# Substitutions in a minibinder against a Cytophagales antitoxin domain protein

The target is the antitoxin Xre/MbcA/ParS-like toxin-binding domain-containing protein from Cytophagales.

Target sequence: MVTQATAHTGENTSFPQALTALQLIDRSRQGLRGTEAGRIAGLLGVTDKEMARLLNQSIATFHRQAKAGRLDAATSERLLLLGQLASYGATVFQDQGKFTRWLGRPLRLLGDRSPLDLLDSPTGVQLIEDILGRIEYGVFS

Starting binder sequence: DSKLEKVLNKVGKISEEQVIDIFLVFEAFLDEEQSDLLDKIFELLDENPNDKKVPKKVYKEIKKARKKGIISEEQYEIFKQVLIRLLTQ

In silico complex, binder last:
């Protein structure tokens, strides 16, 4: 564990939460495979249509890229960031199901938008990461 | 709990940030079946945050909910610790 944070309690989530920024950059440039995109969609509890929306793509574009072997660098970076968010959220809730229900739930502090509604934007990703950090601080000593 | 009661007796003005953090944790850990409790908690926290009685009212509501079996002992302990942690920062 010298060079990376612990993979968290999400049990059977093998997506690394703690890739360094350089590792993220390298992985995005290599390009994620469509199977990795599907895995990240599973961690978020979303359909392919919802994942395409988070990537700002049509569902047709999403499926075409997934079949092409490797996704482009920009799509891969978005997916890696979403995967990190999902791994972190599962840890904060100590239950992937609770995390994915929270993701889809309209929240009063978000003006009755769900966290998932906001994840199609880098600003939204940062906001949800900040909210998860605040929840974590309140819960964990 | 004796520790929480001491904290509640000493808490003064609570910040907007403390209110938001309490909202975030309670909304995260109450289920749809517990939505009436969540609504009560939001109403209390959405009142005047300078009112020293608001944290005690929140504690009273979660204690009542535990006695009625509306929340689990596990949820009750989480919410007590959250109140202690967030009110002493």
């Amino acid at each position: 564990m010298v060079t990376q944070a612990t993979a968290h309690t999400g049990e059977n989530t093998s997506f690394p939460q703690a890739l360094t920024a350089l590792q993220l950059i390298d992985r995005s440039r290599q390009g994620l495979r469509g199977t990795e995109a599907g895995r990240i969609a599973g961690l978020l509890g979303v359909t392919d249509k919802e994942m395409a929306r988070l990537l700002n793509q049509s569902i047709a574009t999403f499926h075409r890229q997934a079949k092409a072997g490797r996704l482009d660098a920009a799509t891969s970076e978005r997916l890696l960031l979403l995967g990190q968010l999902a791994s972190y959220g599962a840890t904060v809730f100590q239950d992937q199901g609770k995390f994915t229900r929270w993701l889809g739930r309209p929240l009063r502090l978000l003006g009755d938008r769900s966290p998932l509604d906001l994840l199609d934007s880098p600003t939204g990703v940062q906001l949800i990461e900040d909210i998860l950090g605040r929840i974590e601080y309140g819960v964990f000593s | 709990d004796s520790k929480l009661e001491k904290v509640l007796n000493k808490v003064g003005k609570i910040s907007e940030e403390q209110v938001i953090d309490i909202f975030l944790v309670f909304e995260a850990f109450l289920d749809e079946e517990q939505s009436d409790l969540l609504d009560k908690i939001f109403e209390l926290l959405d009142e005047n945050p300078n009112d020293k009685k608001v944290p005690k009212k929140v504690y009273k509501e979660i204690k009542k909910a535990r006695k009625k079996g509306i929340i689990s002992e596990e949820q009750y302990e989480i919410f007590k610790q959250v109140l202690i942690r967030l009110l002493t920062q």

All structures and binding effects described here are computed rather than measured.

## Binder helices 5 and 2

Step 1 makes R85N in binder helix 5, and the variant is predicted to bind more strongly than the starting design. The arginine lies against target Y137, G138 and S141, whereas the asparagine hydrogen-bonds to the backbone of target G138 and V139. Binder V82 also comes to rest on G138. A short amide probably suits this exposed backbone better than a long, charged side chain. The variant becomes the running best.

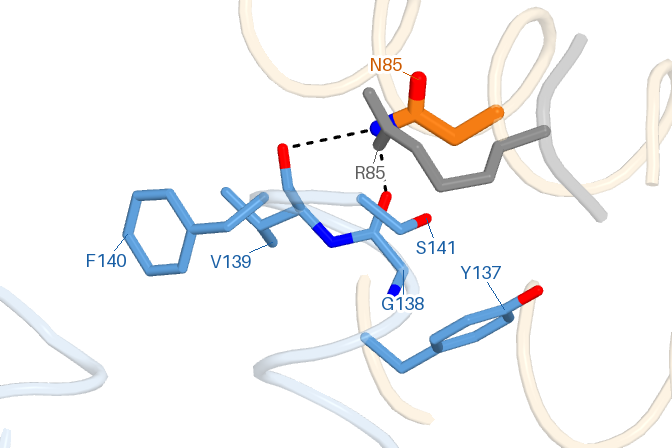
R85N beside target Y137, G138, V139, F140 and S141, with the old side chain in gray, the new one in orange and target residues in blue. Here and below, any dashes link polar atoms that lie close in one sampled model; the text follows the consensus of the predictions, so the two can differ.

Step 2 combines A28V in helix 2 with Q89W at the binder's C-terminus. The computed verdict is strongly destabilizing for binding. Beforehand, A28 sits against target F93 and I135, and Q89 against target Y137; afterwards, the binder cannot be placed reliably. A branched valine may crowd the space that alanine fills, but its effect cannot be separated from that of the tryptophan. Neither is kept.

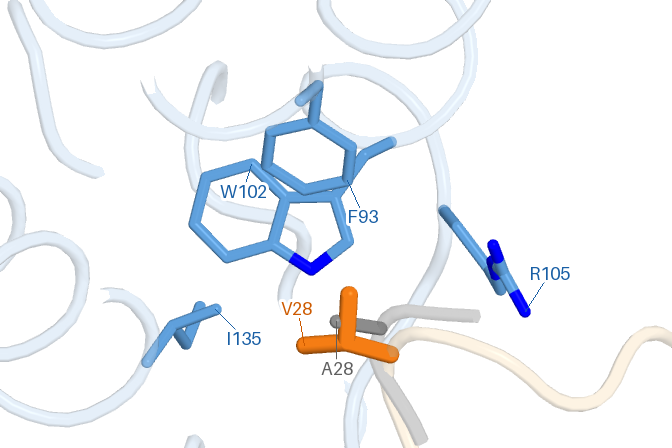
A28V with target F93, W102, R105 and I135.

Step 3 introduces E17Y and F29D in helix 2 and Q81Y in helix 5. The expected effect on affinity is severely detrimental. In the running best, F29 meets target F93 and V139, while E17 grazes target R134 and Q81 grazes target G138 and V139. The variant has no dependable binding mode and is dropped. Placing a carboxylate on a hydrophobic patch is a plausible cause, although either tyrosine could contribute.

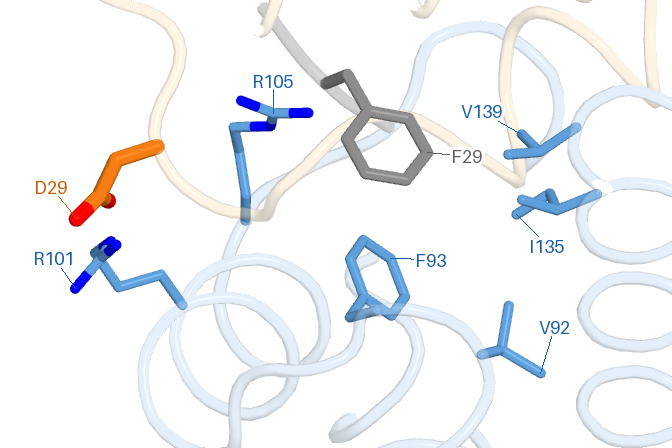
F29D laid onto the earlier design's pose, with target V92, F93, R101, R105, I135 and V139.

Step 4 makes I20V in helix 2. In the model, this variant seems to bind about as strongly as the running best. Both side chains only brush target L109 and R134, so losing one carbon probably matters little. Binder V82 gains a contact with target V139, with no evident benefit, and I20 stays.

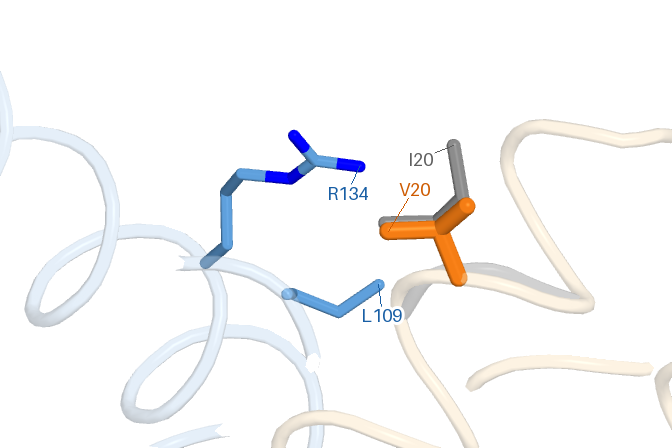
I20V near target L109 and R134.

Step 5 makes Q81H in helix 5, which is predicted to be strongly destabilizing for binding. The glutamine makes only glancing contact with target G138 and V139, yet with histidine the binder's position becomes uncertain. Such light contacts do not explain so large a loss. Both variants with a ring at position 81 fare badly, though only this one isolates the position. Q81 is retained.

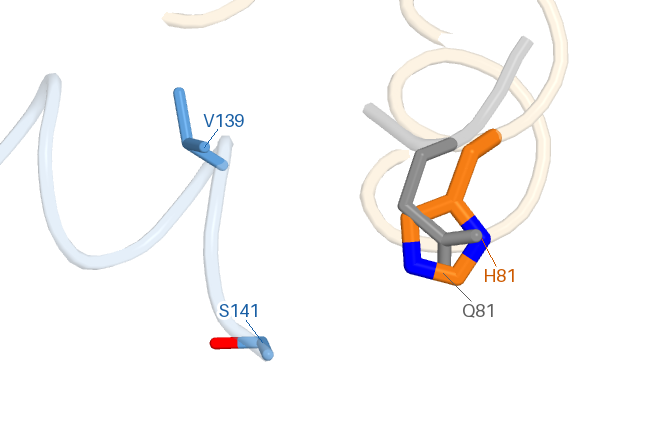
Q81H near target V139 and S141.

## Binder helix 3 and the contacts around target R108 and G138

Step 6 pairs F42G in helix 3 with V82A in helix 5. The modelled effect on affinity is beneficial. F42 rests on target R108 and V82 on target G138, and their smaller replacements scarcely reach those partners. Elsewhere, binder I20 settles against target L109, and binder N85 against target G138 and S141. Binder F23 loses its packing with L109, as does binder V25 with target I135 and V139. Removing bulk may allow the binder to seat differently. Both substitutions are carried forward.

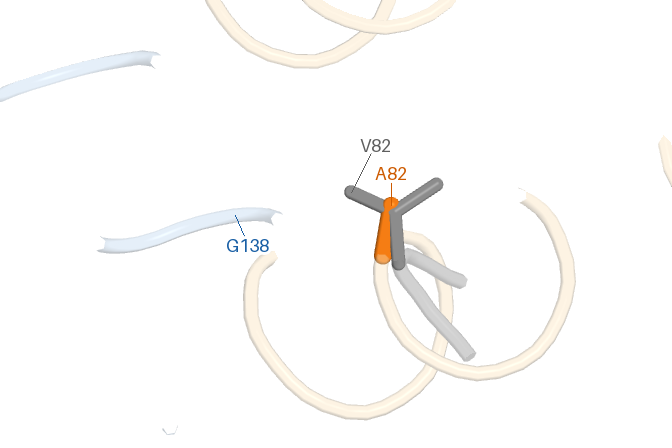
V82A opposite target G138.

Step 7 restores the helix 3 phenylalanine with G42F. The variant is predicted to bind about as strongly as the running best. F42 again lies on target R108, binder F23 and V25 regain target L109 and V139 respectively, and binder I20 draws away from L109. Since either residue serves at position 42, the gain in step 6 probably comes from V82A, perhaps because alanine lets helix 5 fit more closely against target G138. The running best keeps G42.

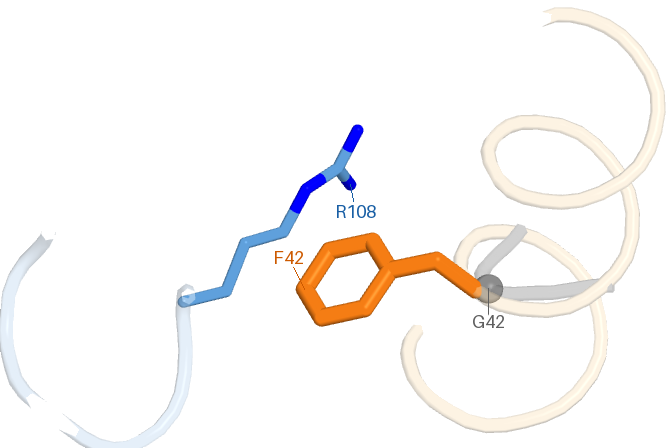
G42F beside target R108.

Step 8 combines D21E in helix 2 with L38W in helix 3. The computed verdict is strongly destabilizing for binding. E21 preserves the aspartate's packing and salt bridge with target R134. L38 only skims target R105, whereas W38 leans on target R108. Binder V25 gains contacts with target G138 and V139, but binder L24 loses target I131 and binder I20 loses target L109. The larger side chains may shift helix 2 off its hydrophobic seat, though neither can be blamed alone. Both are discarded.

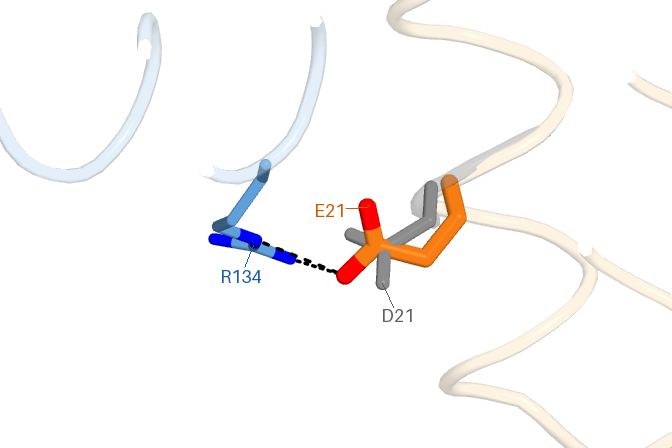
D21E beside target R134.

## The binder loop after helix 2 and the face of helix 5

Step 9 makes L30Q in the loop after helix 2, and the expected effect on affinity is detrimental. Residue 30 hydrogen-bonds to target R105 through its backbone in both designs, and the backbone of binder A28 now bonds to R105 too. These contacts do not account for the loss; leucine may instead help to hold the binder's own loop in shape. L30 stays.

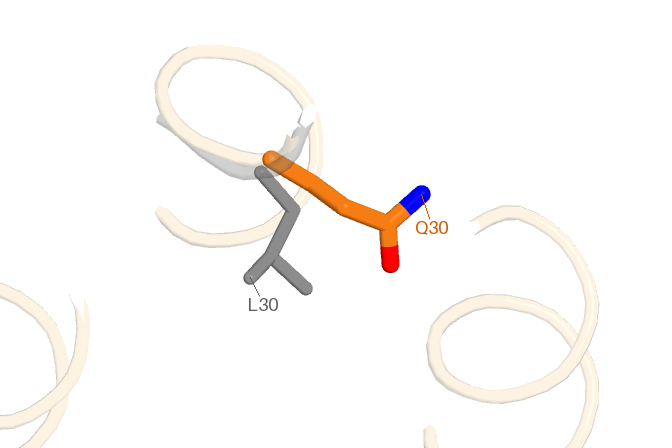
L30Q, with no target residue close enough to be drawn.

Step 10 places I78M and N85M in helix 5. The modelled variant seems to bind about as strongly as the running best. M78 lies against target V139, which isoleucine hardly reaches. M85 contacts target Y137 and S141 but gives up the asparagine's hydrogen bonds, which in the running best go to the backbone of Y137 and G138. A salt bridge between binder E74 and target K98 also disappears. Added nonpolar contact may offset the lost polar bonds. The pair is not adopted.

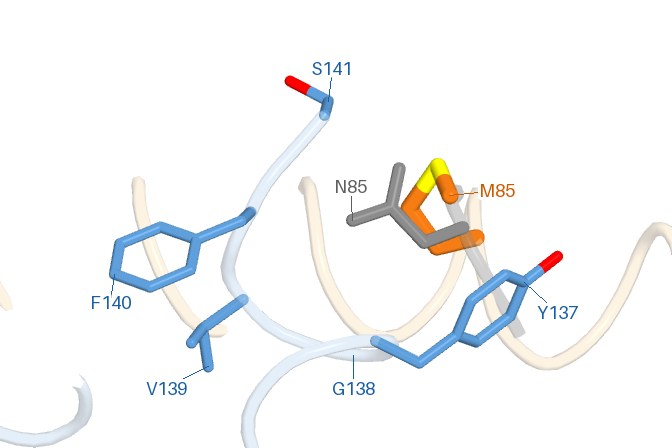
N85M with target Y137, G138, V139, F140 and S141.

## Binder helix 2 and its flanking contacts

Step 11 introduces E27Y and A28T in helix 2 and L38R in helix 3. Together they are predicted to be strongly destabilizing for binding. In the running best, E27 lies on target L107 and hydrogen-bonds to the backbone of target R108, while its own backbone bonds to target R105. A28 fits against target F93 and I135, and L38 grazes R105. No reliable complex emerges for the variant, which is dropped. Losing the glutamate's hydrogen bond, crowding position 28 or bringing positive charge near the target's arginines could each be responsible.

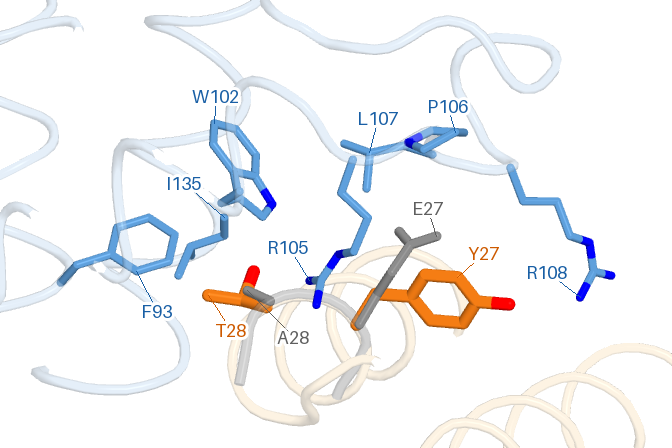
E27Y and A28T with target F93, W102, R105, P106, L107, R108 and I135.

Step 12 pairs F23E in helix 2 with L86F in helix 5, and essentially no effect on affinity is expected. Position 23 trades packing against target R108 for a salt bridge with it. F86 keeps the leucine's contact with target G138 and adds target Y137, on which binder N85 now also rests. The substitutions may each be neutral, or they may cancel. The running best is unchanged.

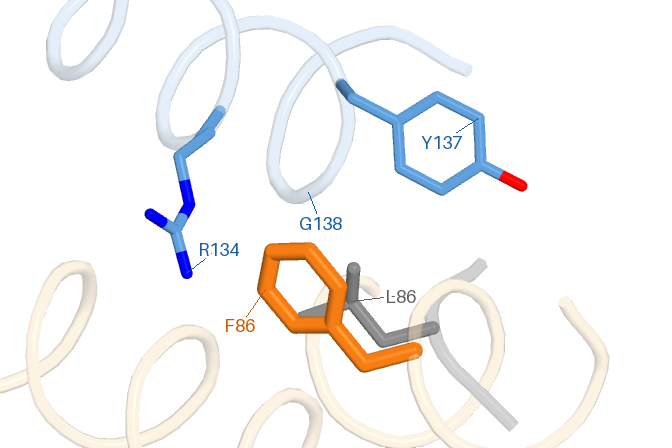
L86F near target R134, Y137 and G138.

Step 13 makes D21E, L24W and V25Y, all in helix 2. The variant is predicted to bind far less strongly than the running best. W24 adds target L107 and L110 to the leucine's contacts with target L109, I131 and R134. Y25 presses on target G138 and V139, which valine only brushes. E21 touches R134 and target Y137 but lacks the aspartate's salt bridge. Binder I20 also loses L109, and binder E74 its bridge to target K98. The extra bulk probably disturbs the fit despite the wider contact, and none of the substitutions is kept.

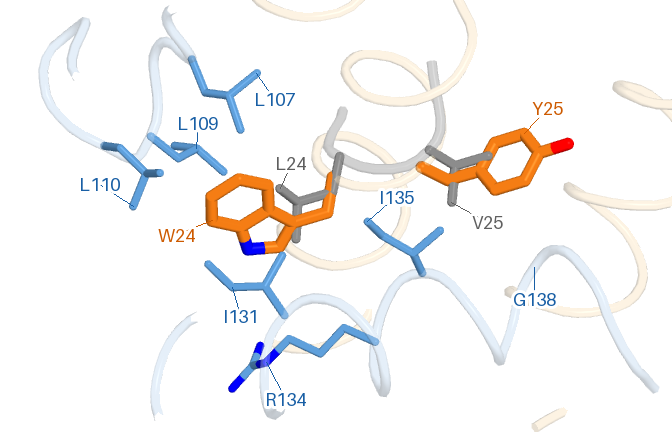
L24W and V25Y with target L107, L109, L110, I131, R134, I135 and G138.

Step 14 combines V25W and A28R in helix 2 with N85L in helix 5. The computed verdict is strongly destabilizing for binding. The variant cannot be positioned with confidence, so only the earlier contacts offer clues. Tryptophan replaces a valine at the edge of target I135, G138 and V139. Arginine brings charge and bulk toward target F93 and I135, and leucine cannot form the asparagine's hydrogen bonds to the target backbone. Any of these could contribute, and all are discarded.

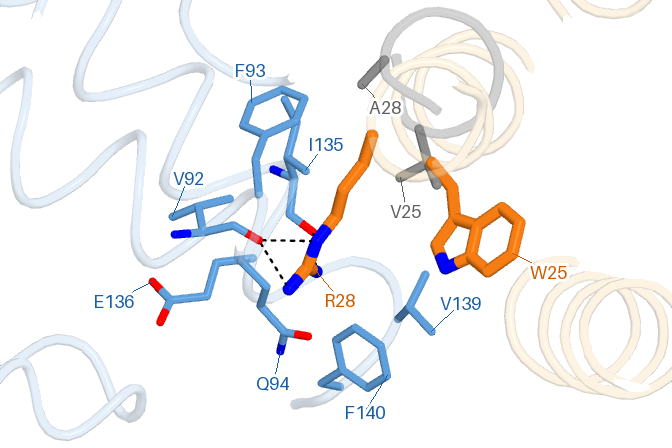
A28R and V25W with target V92, F93, Q94, I135, E136, V139 and F140.

Step 15 makes L30D in the loop after helix 2. The modelled effect on affinity is detrimental. The backbone hydrogen bond to target R105 persists, and binder V25 gains packing with target G138 and V139, so the contacts again leave the loss unexplained. Together with step 9, this suggests that a hydrophobic side chain is useful here, possibly within the binder itself. L30 is retained.

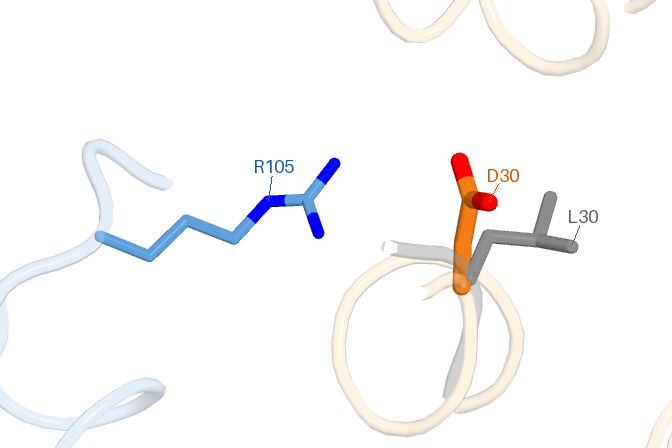
L30D beside target R105.

Step 16 pairs L24E in helix 2 with N85R in helix 5. In the model, the variant seems to bind far less strongly than the running best. E24 still touches target L109 and I131 and forms a salt bridge with target R134. R85 lies along target Y137, G138 and S141 without the asparagine's hydrogen bonds. Binder F23 and E32 gain contacts with target L109 and R105 respectively. Step 1 suggests that the arginine accounts for some of the loss, and a carboxylate among nonpolar side chains may add to it. Neither substitution is kept.

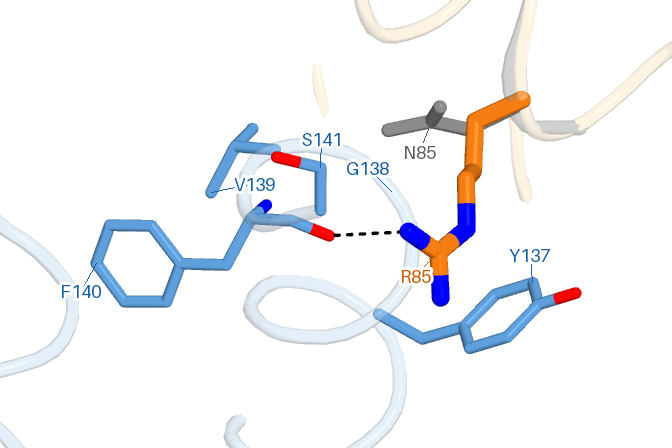
N85R with target Y137, G138, V139, F140 and S141.

Step 17 introduces I20Q and D21N in helix 2 and L86F in helix 5. The expected effect on affinity is beneficial. Q20 keeps the isoleucine's contact with target L109 and adds a hydrogen bond to target R134, while N21 hydrogen-bonds to R134 in place of the salt bridge. F86 extends the leucine's contact from target G138 to Y137. Binder A82 gains a backbone-to-backbone hydrogen bond with G138 and binder N85 settles on Y137, although the bridge from binder E74 to target K98 is lost. L86F brings no net gain alongside F23E in step 12, which hints that the amides matter, but no substitution is isolated. All three are carried forward.

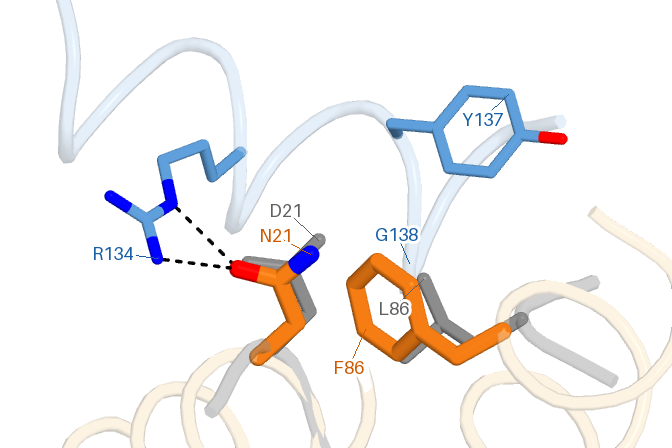
L86F and D21N with target R134, Y137 and G138.

## The interface as a whole

The step 17 variant is the best design overall and is predicted to bind far more strongly than the start. It carries I20Q, D21N, F42G, V82A, R85N and L86F.

Final binder sequence: DSKLEKVLNKVGKISEEQVQNIFLVFEAFLDEEQSDLLDKIGELLDENPNDKKVPKKVYKEIKKARKKGIISEEQYEIFKQALINFLTQ

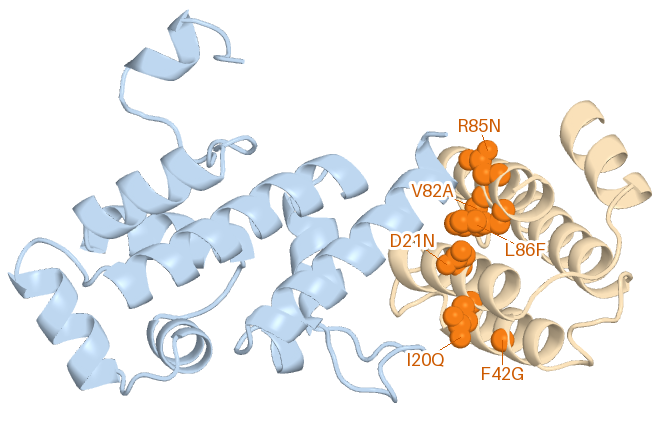
The final complex, with the target in pale blue, the binder in pale orange and the side chains that differ from the start as orange spheres.

The predictions favor a binder whose helix 2 presents a closely fitted hydrophobic face: L24 against target L109 and I131, a small A28 against target F93 and I135, and an aromatic F29 against the same pair and target V139. Polar groups border this face. Amides at binder positions 20 and 21 engage target R134, binder E27 bonds to the backbone of target R108, and the binder backbone at 27 and 30 holds target R105. R108 also meets binder F23 and forms a salt bridge with binder D46, while binder position 42 accepts glycine or phenylalanine.

Along target Y137 to S141, the predictions favor a small alanine at binder position 82 and an asparagine at 85 that can hydrogen-bond to the target backbone. Methionine at 85 is tolerated in combination with I78M, and phenylalanine fits at 86.

They disfavor arginine at binder position 85, histidine at 81, and glutamine or aspartate at 30. On the less direct evidence of combined substitutions, they also argue against enlarging A28, placing negative charge at 24 or 29, and adding bulk at 24, 25 or 38, even where doing so creates new contacts.